Substitutions in a two-helix minibinder against a LURP-one-related protein

The target is a LURP-one-related family protein from Anaerococcus, possibly a single domain of it: MKKYYFKEKFFKITDHYPILDDNGKKAFFVDQKFKFLGYEATVSDANDVEIFTINKKLISFLPVYQVDFKDSKKKMTIKSNISVFRKSIDVISEEGKINVKGNLWDYEFKAYFKGDLIGEVSKKILSFTDQYQLKVYEEDFTEELIALCLSLNNIKDTEKESTRNND

The starting binder has 74 residues: SLIEEIKALAYAILRIMSDYMRSVMSVARKLAKRGDKEAGERFVEEMFKLMDPLGVVLEVLAEAVQALEKEEKQ

Backbone model:
Amino acid sequence: MKKYYFKEKFFKITDHYPILDDNGKKAFFVDQKFKFLGYEATVSDANDVEIFTINKKLISFLPVYQVDFKDSKKKMTIKSNISVFRKSIDVISEEGKINVKGNLWDYEFKAYFKGDLIGEVSKKILSFTDQYQLKVYEEDFTEELIALCLSLNNIKDTEKESTRNND
Amino acid sequence: SLIEEIKALAYAILRIMSDYMRSVMSVARKLAKRGDKEAGERFVEEMFKLMDPLGVVLEVLAEAVQALEKEEKQ
Repeated sequence: MKKYYFKEKFFKITDHYPILDDNGKKAFFVDQKFKFLGYEATVSDANDVEIFTINKKLISFLPVYQVDFKDSKKKMTIKSNISVFRKSIDVISEEGKINVKGNLWDYEFKAYFKGDLIGEVSKKILSFTDQYQLKVYEEDFTEELIALCLSLNNIKDTEKESTRNND
Repeated sequence: SLIEEIKALAYAILRIMSDYMRSVMSVARKLAKRGDKEAGERFVEEMFKLMDPLGVVLEVLAEAVQALEKEEKQ
């Protein structure tokens, strides 16, 4: 199990924001672009080597986030879904579905792959500063879990903007 | 400006989509409460699929705004 940390500002900082490991060392860097109705992100490792990108697509009624992994050439799709009784997120890769359970909008959730717990996101308060902790139980899913956090934040921000315009 | 007009159109479309979603979910929940959950879920699926082209229109408008903003920086 490995743990990663990012501060509340993670979701608003555009340039080279670090994700820290348990020792406080920079493990990943995130570069984001917020465009009119668009979103792009690039995640790099500690040596500034790109590992994946995220691109928001407006090709359907609910937006889709395309994740492209550089080394493996794999693709993953993150799509919000609304059923009669709940909101959910569909995370679909070439290897299968990642099932997400919990309070997605408060970043208190667990992620499962084929029934196995692969990771968990929670909010922690340290020295009066909110931090988000990503616990990774299956290290092979680290990149997918980071992509999920970034995409979920953009989904949440888009819903806030729409609600303001409708009130 | 042209950019502002395009953004206003995009926001109008987003409002339509939001109102549509709210209405669809209201009907779907009433169907489920009457014991026809499967009909409620099928209704949501088909009614959202019907509106997929508005997502494509929003992408075109977003691209137009992004291109025009680059021209103004040059």

The site is largely hydrophobic and built mostly from target loops. Phe36 and Leu37 form one patch, Leu58 through Leu62 another, and Ile82 through Phe85 a third, with charged Lys35, Lys87 and Glu159 nearby. All structures and changes in binding are computational predictions that no experiment has checked. Each mutant is made from and compared with the working design, the best so far.

What happens with Met51Ala, in the binder's second helix?

Result: Predicted binding is improved, and Ala51 joins the working design. Methionine and alanine both rest against target Phe61. The smaller side chain may give the ring more room, though the contacts alone do not explain the gain.

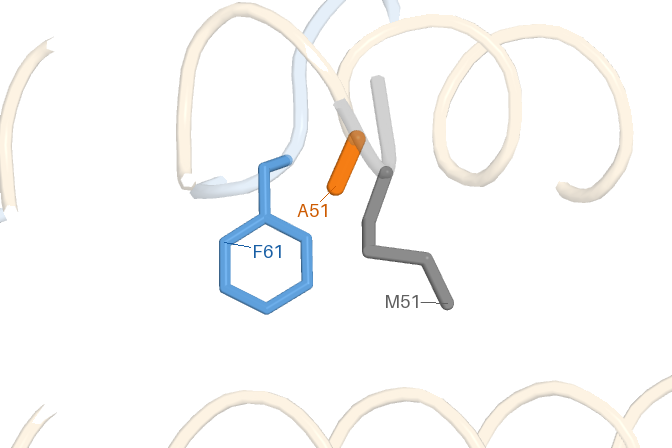
Met51Ala beside target Phe61, with the old side chain gray, the new one orange and target residues blue. Each close-up shows one of several predicted models, with close polar atoms joined by dashes; the discussion ignores those that don't recur across predictions.

How does Gln66Glu, farther along that helix, fare?

Result: It is predicted to be neutral, so Gln66 stays. Glutamate forms a salt bridge with target Lys35, but loses glutamine's hydrogen bond to the target Phe36 backbone and sits near the like-charged target Glu40. These effects plausibly cancel.

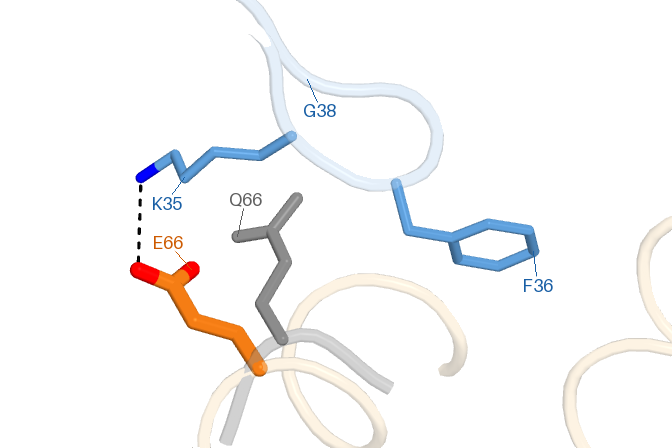
Gln66Glu with target Lys35, Phe36 and Gly38.

What about Phe48Tyr with Lys73Glu, both in the second helix?

Result: The mutant ranks lower and is dropped. Either ring at position 48 lies against target Phe61 and Leu62, while position 73 has no lasting target contact. A hydroxyl may be unwelcome among those nonpolar groups, but the charge reversal could also contribute.

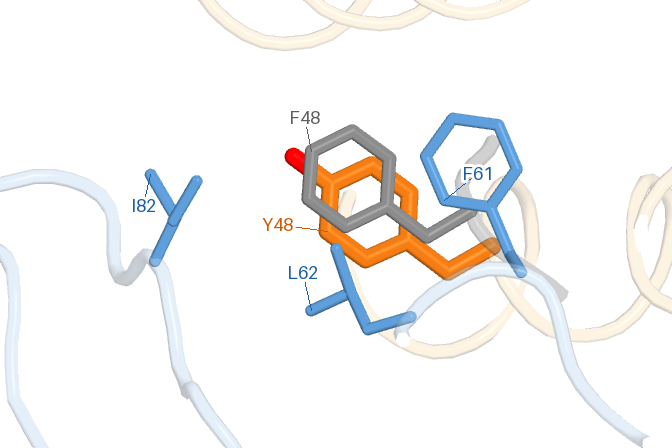
Phe48Tyr with target Phe61, Leu62 and Ile82.

What follows from Met17Arg in the first helix and Leu58Ile in the second?

Result: Predicted binding is sharply reduced, and neither is kept. Binder Met17 ordinarily contacts target Phe61, and binder Leu58 grazes target Leu37 and Leu58. The mutant cannot be placed reliably, so a penalty for burying charge is only a guess.

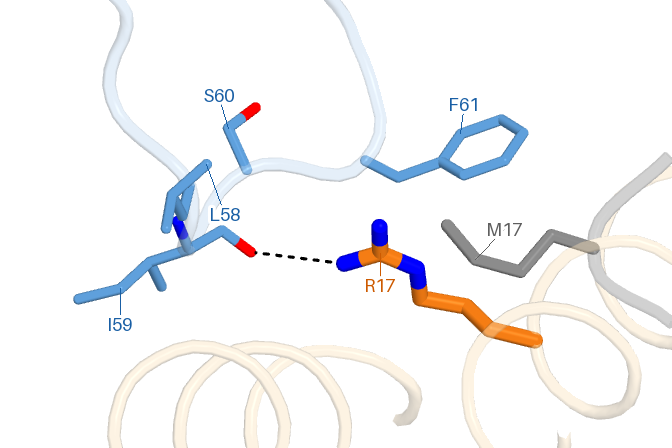
Met17Arg with target Leu58, Ile59, Ser60 and Phe61.

How do Lys7Tyr in the first helix and Gly40Phe in the second compare?

Result: The pair ranks far lower and is discarded, with no dependable model of the complex. In the working design, Lys7 lies against target Phe36 and Gly40 just reaches target Val84. A ring may not fit where glycine sits, though neither substitution is tested alone.

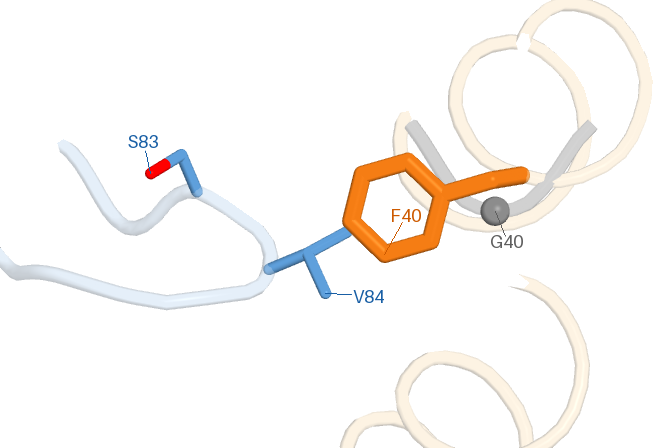
Gly40Phe, overlaid on the working design's pose, with target Ser83 and Val84.

What do Gly55Glu, Leu58Val and Gln66Glu do together in the second helix?

Result: The predicted effect is strongly negative, and the working design stands. No clear binding mode emerges. Since Gln66Glu is neutral alone, suspicion falls on the other two: binder Gly55 skims target Leu58 and Ser60, perhaps leaving little room, and valine favors helices less than leucine does.

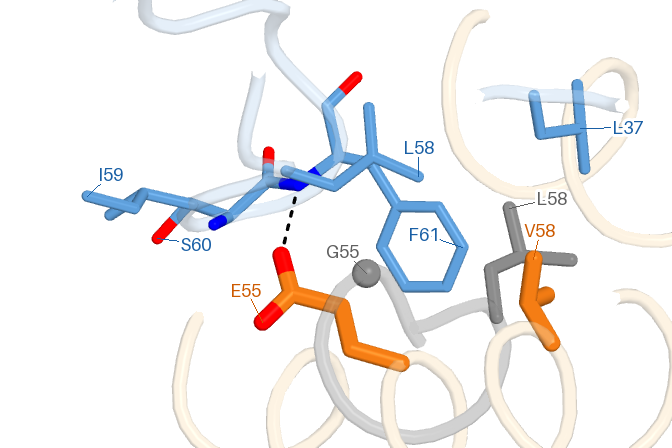
Gly55Glu and Leu58Val with target Leu37 and Leu58 through Phe61.

And Val44Asn, Leu58Tyr and Glu59Val, on the same helix?

Result: This mutant ranks far lower and is set aside. Asn44 loses valine's faint contact with target Ile82, while Tyr58 presses against target Leu37, Leu58 and Phe61. Val59 touches target Leu58 and Ser60 but lacks glutamate's hydrogen bonds to that loop's backbone. The binder shifts, bringing its Ile13 onto target Phe61 and pulling its Tyr20 and Met21 off. The added bulk may be displacing established packing.

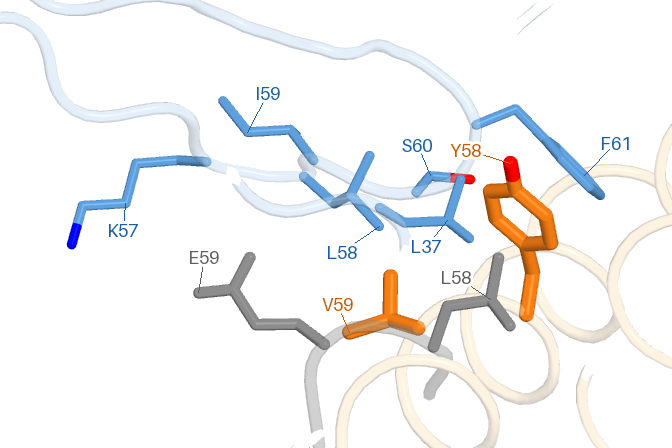
Glu59Val and Leu58Tyr with target Leu37 and Lys57 through Phe61.

What does Ala62Leu do in the second helix?

Result: Predicted binding is essentially unchanged, and Ala62 remains. Leucine keeps alanine's contact with target Leu37 and also reaches target Phe36, while binder Leu58 settles against target Leu37. However, binder Gln66 lets go of target Lys35 and the Phe36 backbone, which suggests an even trade.

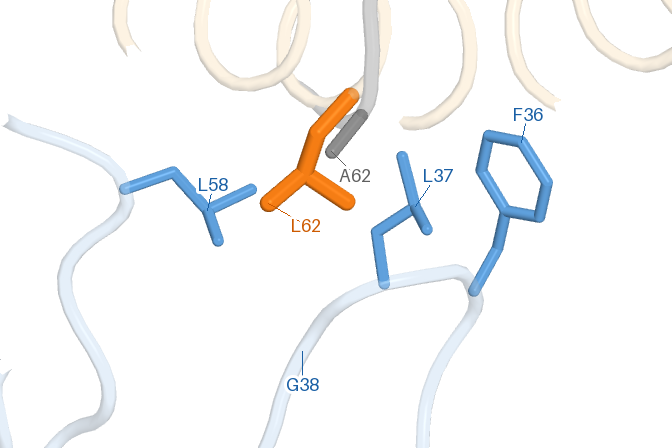
Ala62Leu with target Phe36, Leu37, Gly38 and Leu58.

Where does Phe48Trp with Asp52Lys, both in the second helix, rank?

Result: It ranks much lower and is rejected, its placement uncertain. Binder Asp52 normally touches target Ser60 and accepts a hydrogen bond from the Phe61 backbone, which lysine's side chain cannot do. Tryptophan might also crowd target Phe61 and Leu62.

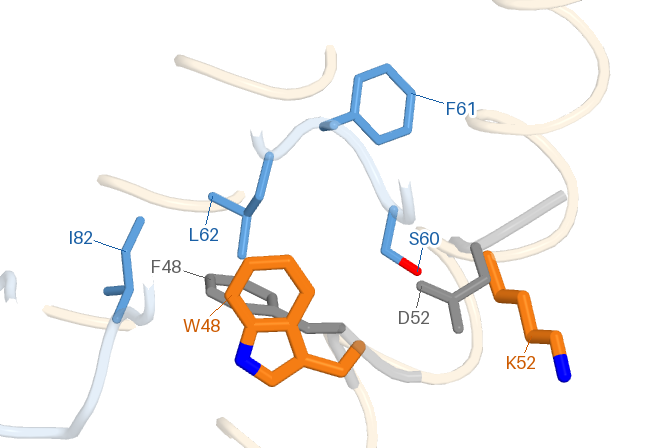
Phe48Trp and Asp52Lys with target Ser60, Phe61, Leu62 and Ile82.

What if Tyr11Arg in the first helix accompanies Gly55Glu?

Result: The pair is predicted to be highly deleterious and is not retained. It removes the binder ring that meets target Phe36 and Asn165, and yields no trustworthy complex. Both mutants containing Glu55 fare badly, which hints at a need for glycine without proving it.

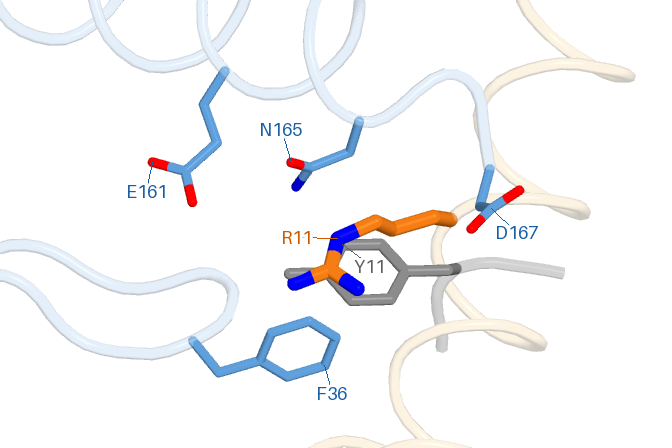
Tyr11Arg with target Phe36, Glu161, Asn165 and Asp167.

What comes of Glu41Asp and Val56Glu in the second helix?

Result: The predicted effect is positive, and both enter the working design. Asp41 keeps the hydrogen bond to the target Val84 backbone but gives up packing against Ser83 and Val84. Glu56, like valine, touches target Ile59 and bonds backbone to backbone with target Leu58. Elsewhere, binder Phe48 gains target Ile82, and binder Arg29 loses its hydrogen bond to Val84. The shorter acid may let the helix settle differently, but the credit cannot be divided.

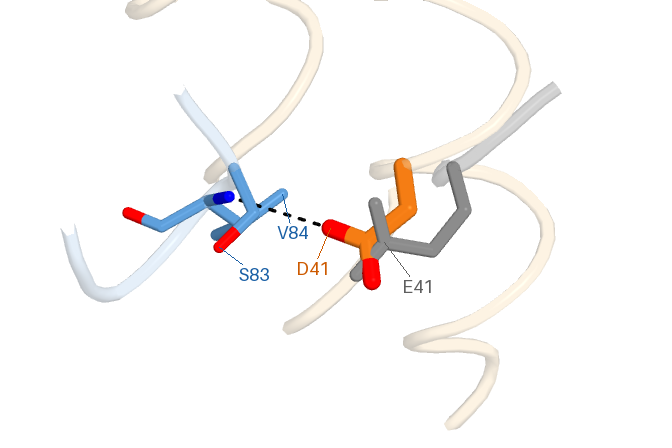
Glu41Asp with target Ser83 and Val84.

How does the first helix take Met21Arg?

Result: The mutant ranks about level, so Met21 stays. Arginine's long stem preserves methionine's contacts with target Phe61 and Ile82, and its tip forms a salt bridge with target Glu159. Repulsion from nearby target Lys87 may offset that attraction.

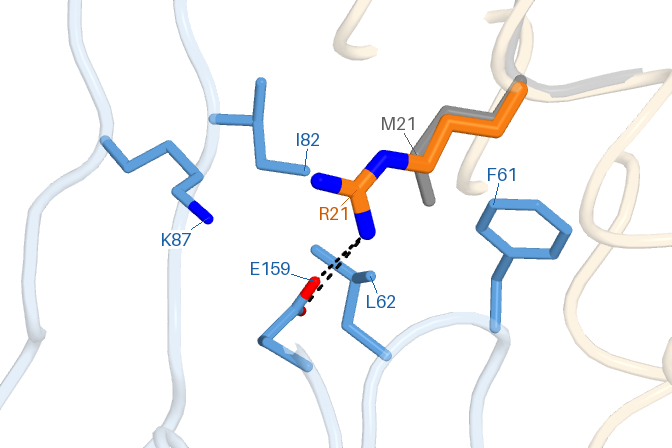
Met21Arg with target Phe61, Ile82, Lys87 and Glu159.

What about Lys37His, Phe48Tyr and Glu59Ile, all in the second helix?

Result: Predicted binding is greatly reduced, and none is adopted. Beforehand, binder Lys37 meets target Phe85, Phe48 meets target Phe61, Leu62 and Ile82, and Glu59 hydrogen-bonds to the target Leu58 backbone. Without a reliable mutant structure the cause stays open, although Tyr48 again accompanies a decline.

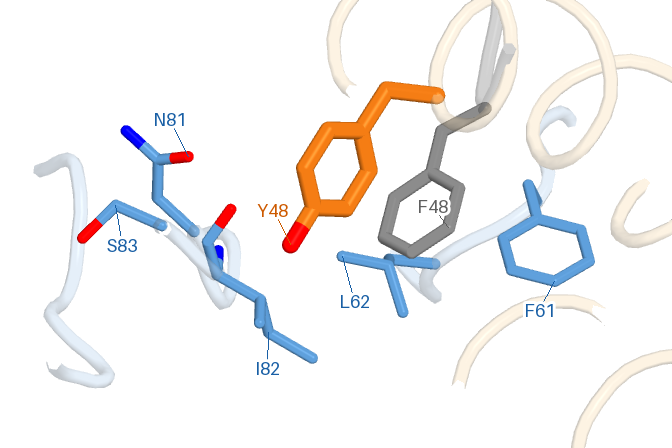
Phe48Tyr, overlaid on the working design's pose, with target Phe61, Leu62 and Ile82.

What happens when Lys33Glu in the first helix joins Gln66Glu and Lys70Glu in the second?

Result: The predicted effect is neutral, leaving the working design as it is. Positions 33 and 70 make no persistent target contact before or after. Glu66 again exchanges a hydrogen bond to target Phe36 for a salt bridge with target Lys35, apparently to no advantage.

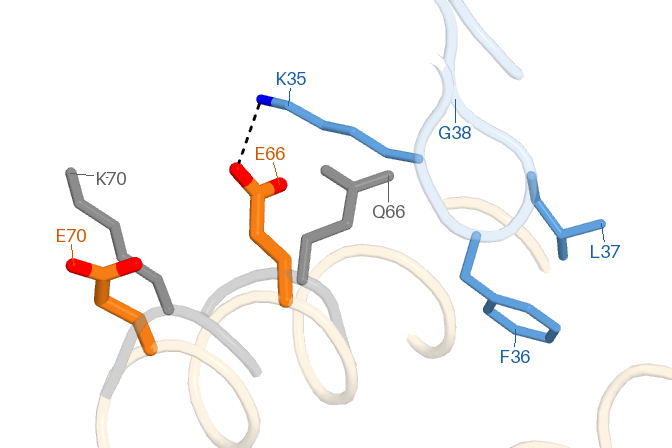
Gln66Glu and Lys70Glu with target Lys35 through Gly38.

How do Lys7Arg and Leu58Val, one on each helix, fare?

Result: They are predicted to be strongly deleterious and are left behind. Arg7 contacts target Phe36 as lysine does, while Val58 rests on target Leu58 and no longer brushes target Leu37. Such modest contact changes do not explain so large a drop.

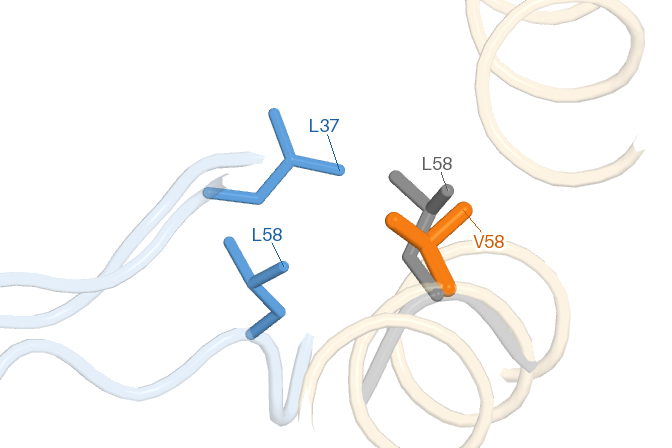
Binder Leu58Val with target Leu37 and Leu58.

What do Met21Arg and Lys33Glu in the first helix do alongside Glu59Arg in the second?

Result: The mutant ranks higher, and all three are carried forward. Arg21 again pairs with target Glu159, and Glu33 has no stable target partner. Arg59 still lies against target Leu58, although binder positions 59 and 56 both lose their hydrogen bonds to it, and binder Leu58 closes onto target Leu37. The first two substitutions appear earlier in neutral mutants, so the gain may reflect Arg59 or the combination.

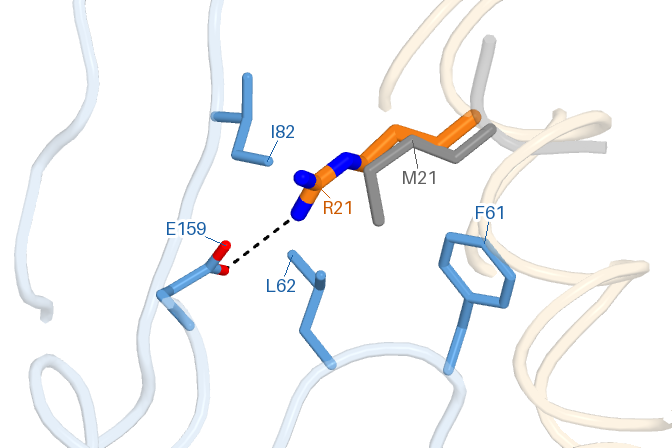
Met21Arg with target Phe61, Leu62, Ile82 and Glu159.

The best design overall carries Met21Arg, Lys33Glu, Glu41Asp, Met51Ala, Val56Glu and Glu59Arg, and ranks far higher than the start, with a confidently predicted interface: SLIEEIKALAYAILRIMSDYRRSVMSVARKLAERGDKEAGDRFVEEMFKLADPLGEVLRVLAEAVQALEKEEKQ

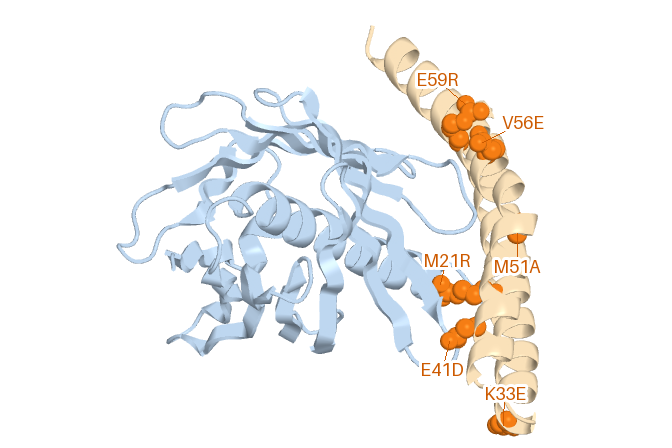
The final complex, with the target pale blue, the binder pale orange and substituted side chains as orange spheres.

What, then, does this target want? The predictions favor nonpolar packing across all three patches. Binder Lys7, Ala10, Tyr11 and Val65 cover target Phe36, while binder Leu58 and Ala62 meet target Leu37. Binder Met17, Tyr20, Phe48, a long side chain at 21 and a small one at 51 surround target Phe61. Binder Met25, Arg29, Ala32 and Lys37 cover target Ile82, Val84 and Phe85. Polar side chains at binder positions 41, 52 and 66 supply hydrogen bonds to the target's loop backbones.

The predictions disfavor mutants that enlarge binder Phe48, Gly40 or Gly55, replace binder Lys7 or Leu58, put valine or isoleucine at 59, or put positive charge at 11, 17 or 52. Each warning comes from combined substitutions and is therefore tentative. A new salt bridge alone brings no predicted gain at either 21 or 66, so it is worth weighing against the bonds it replaces and the charges around it.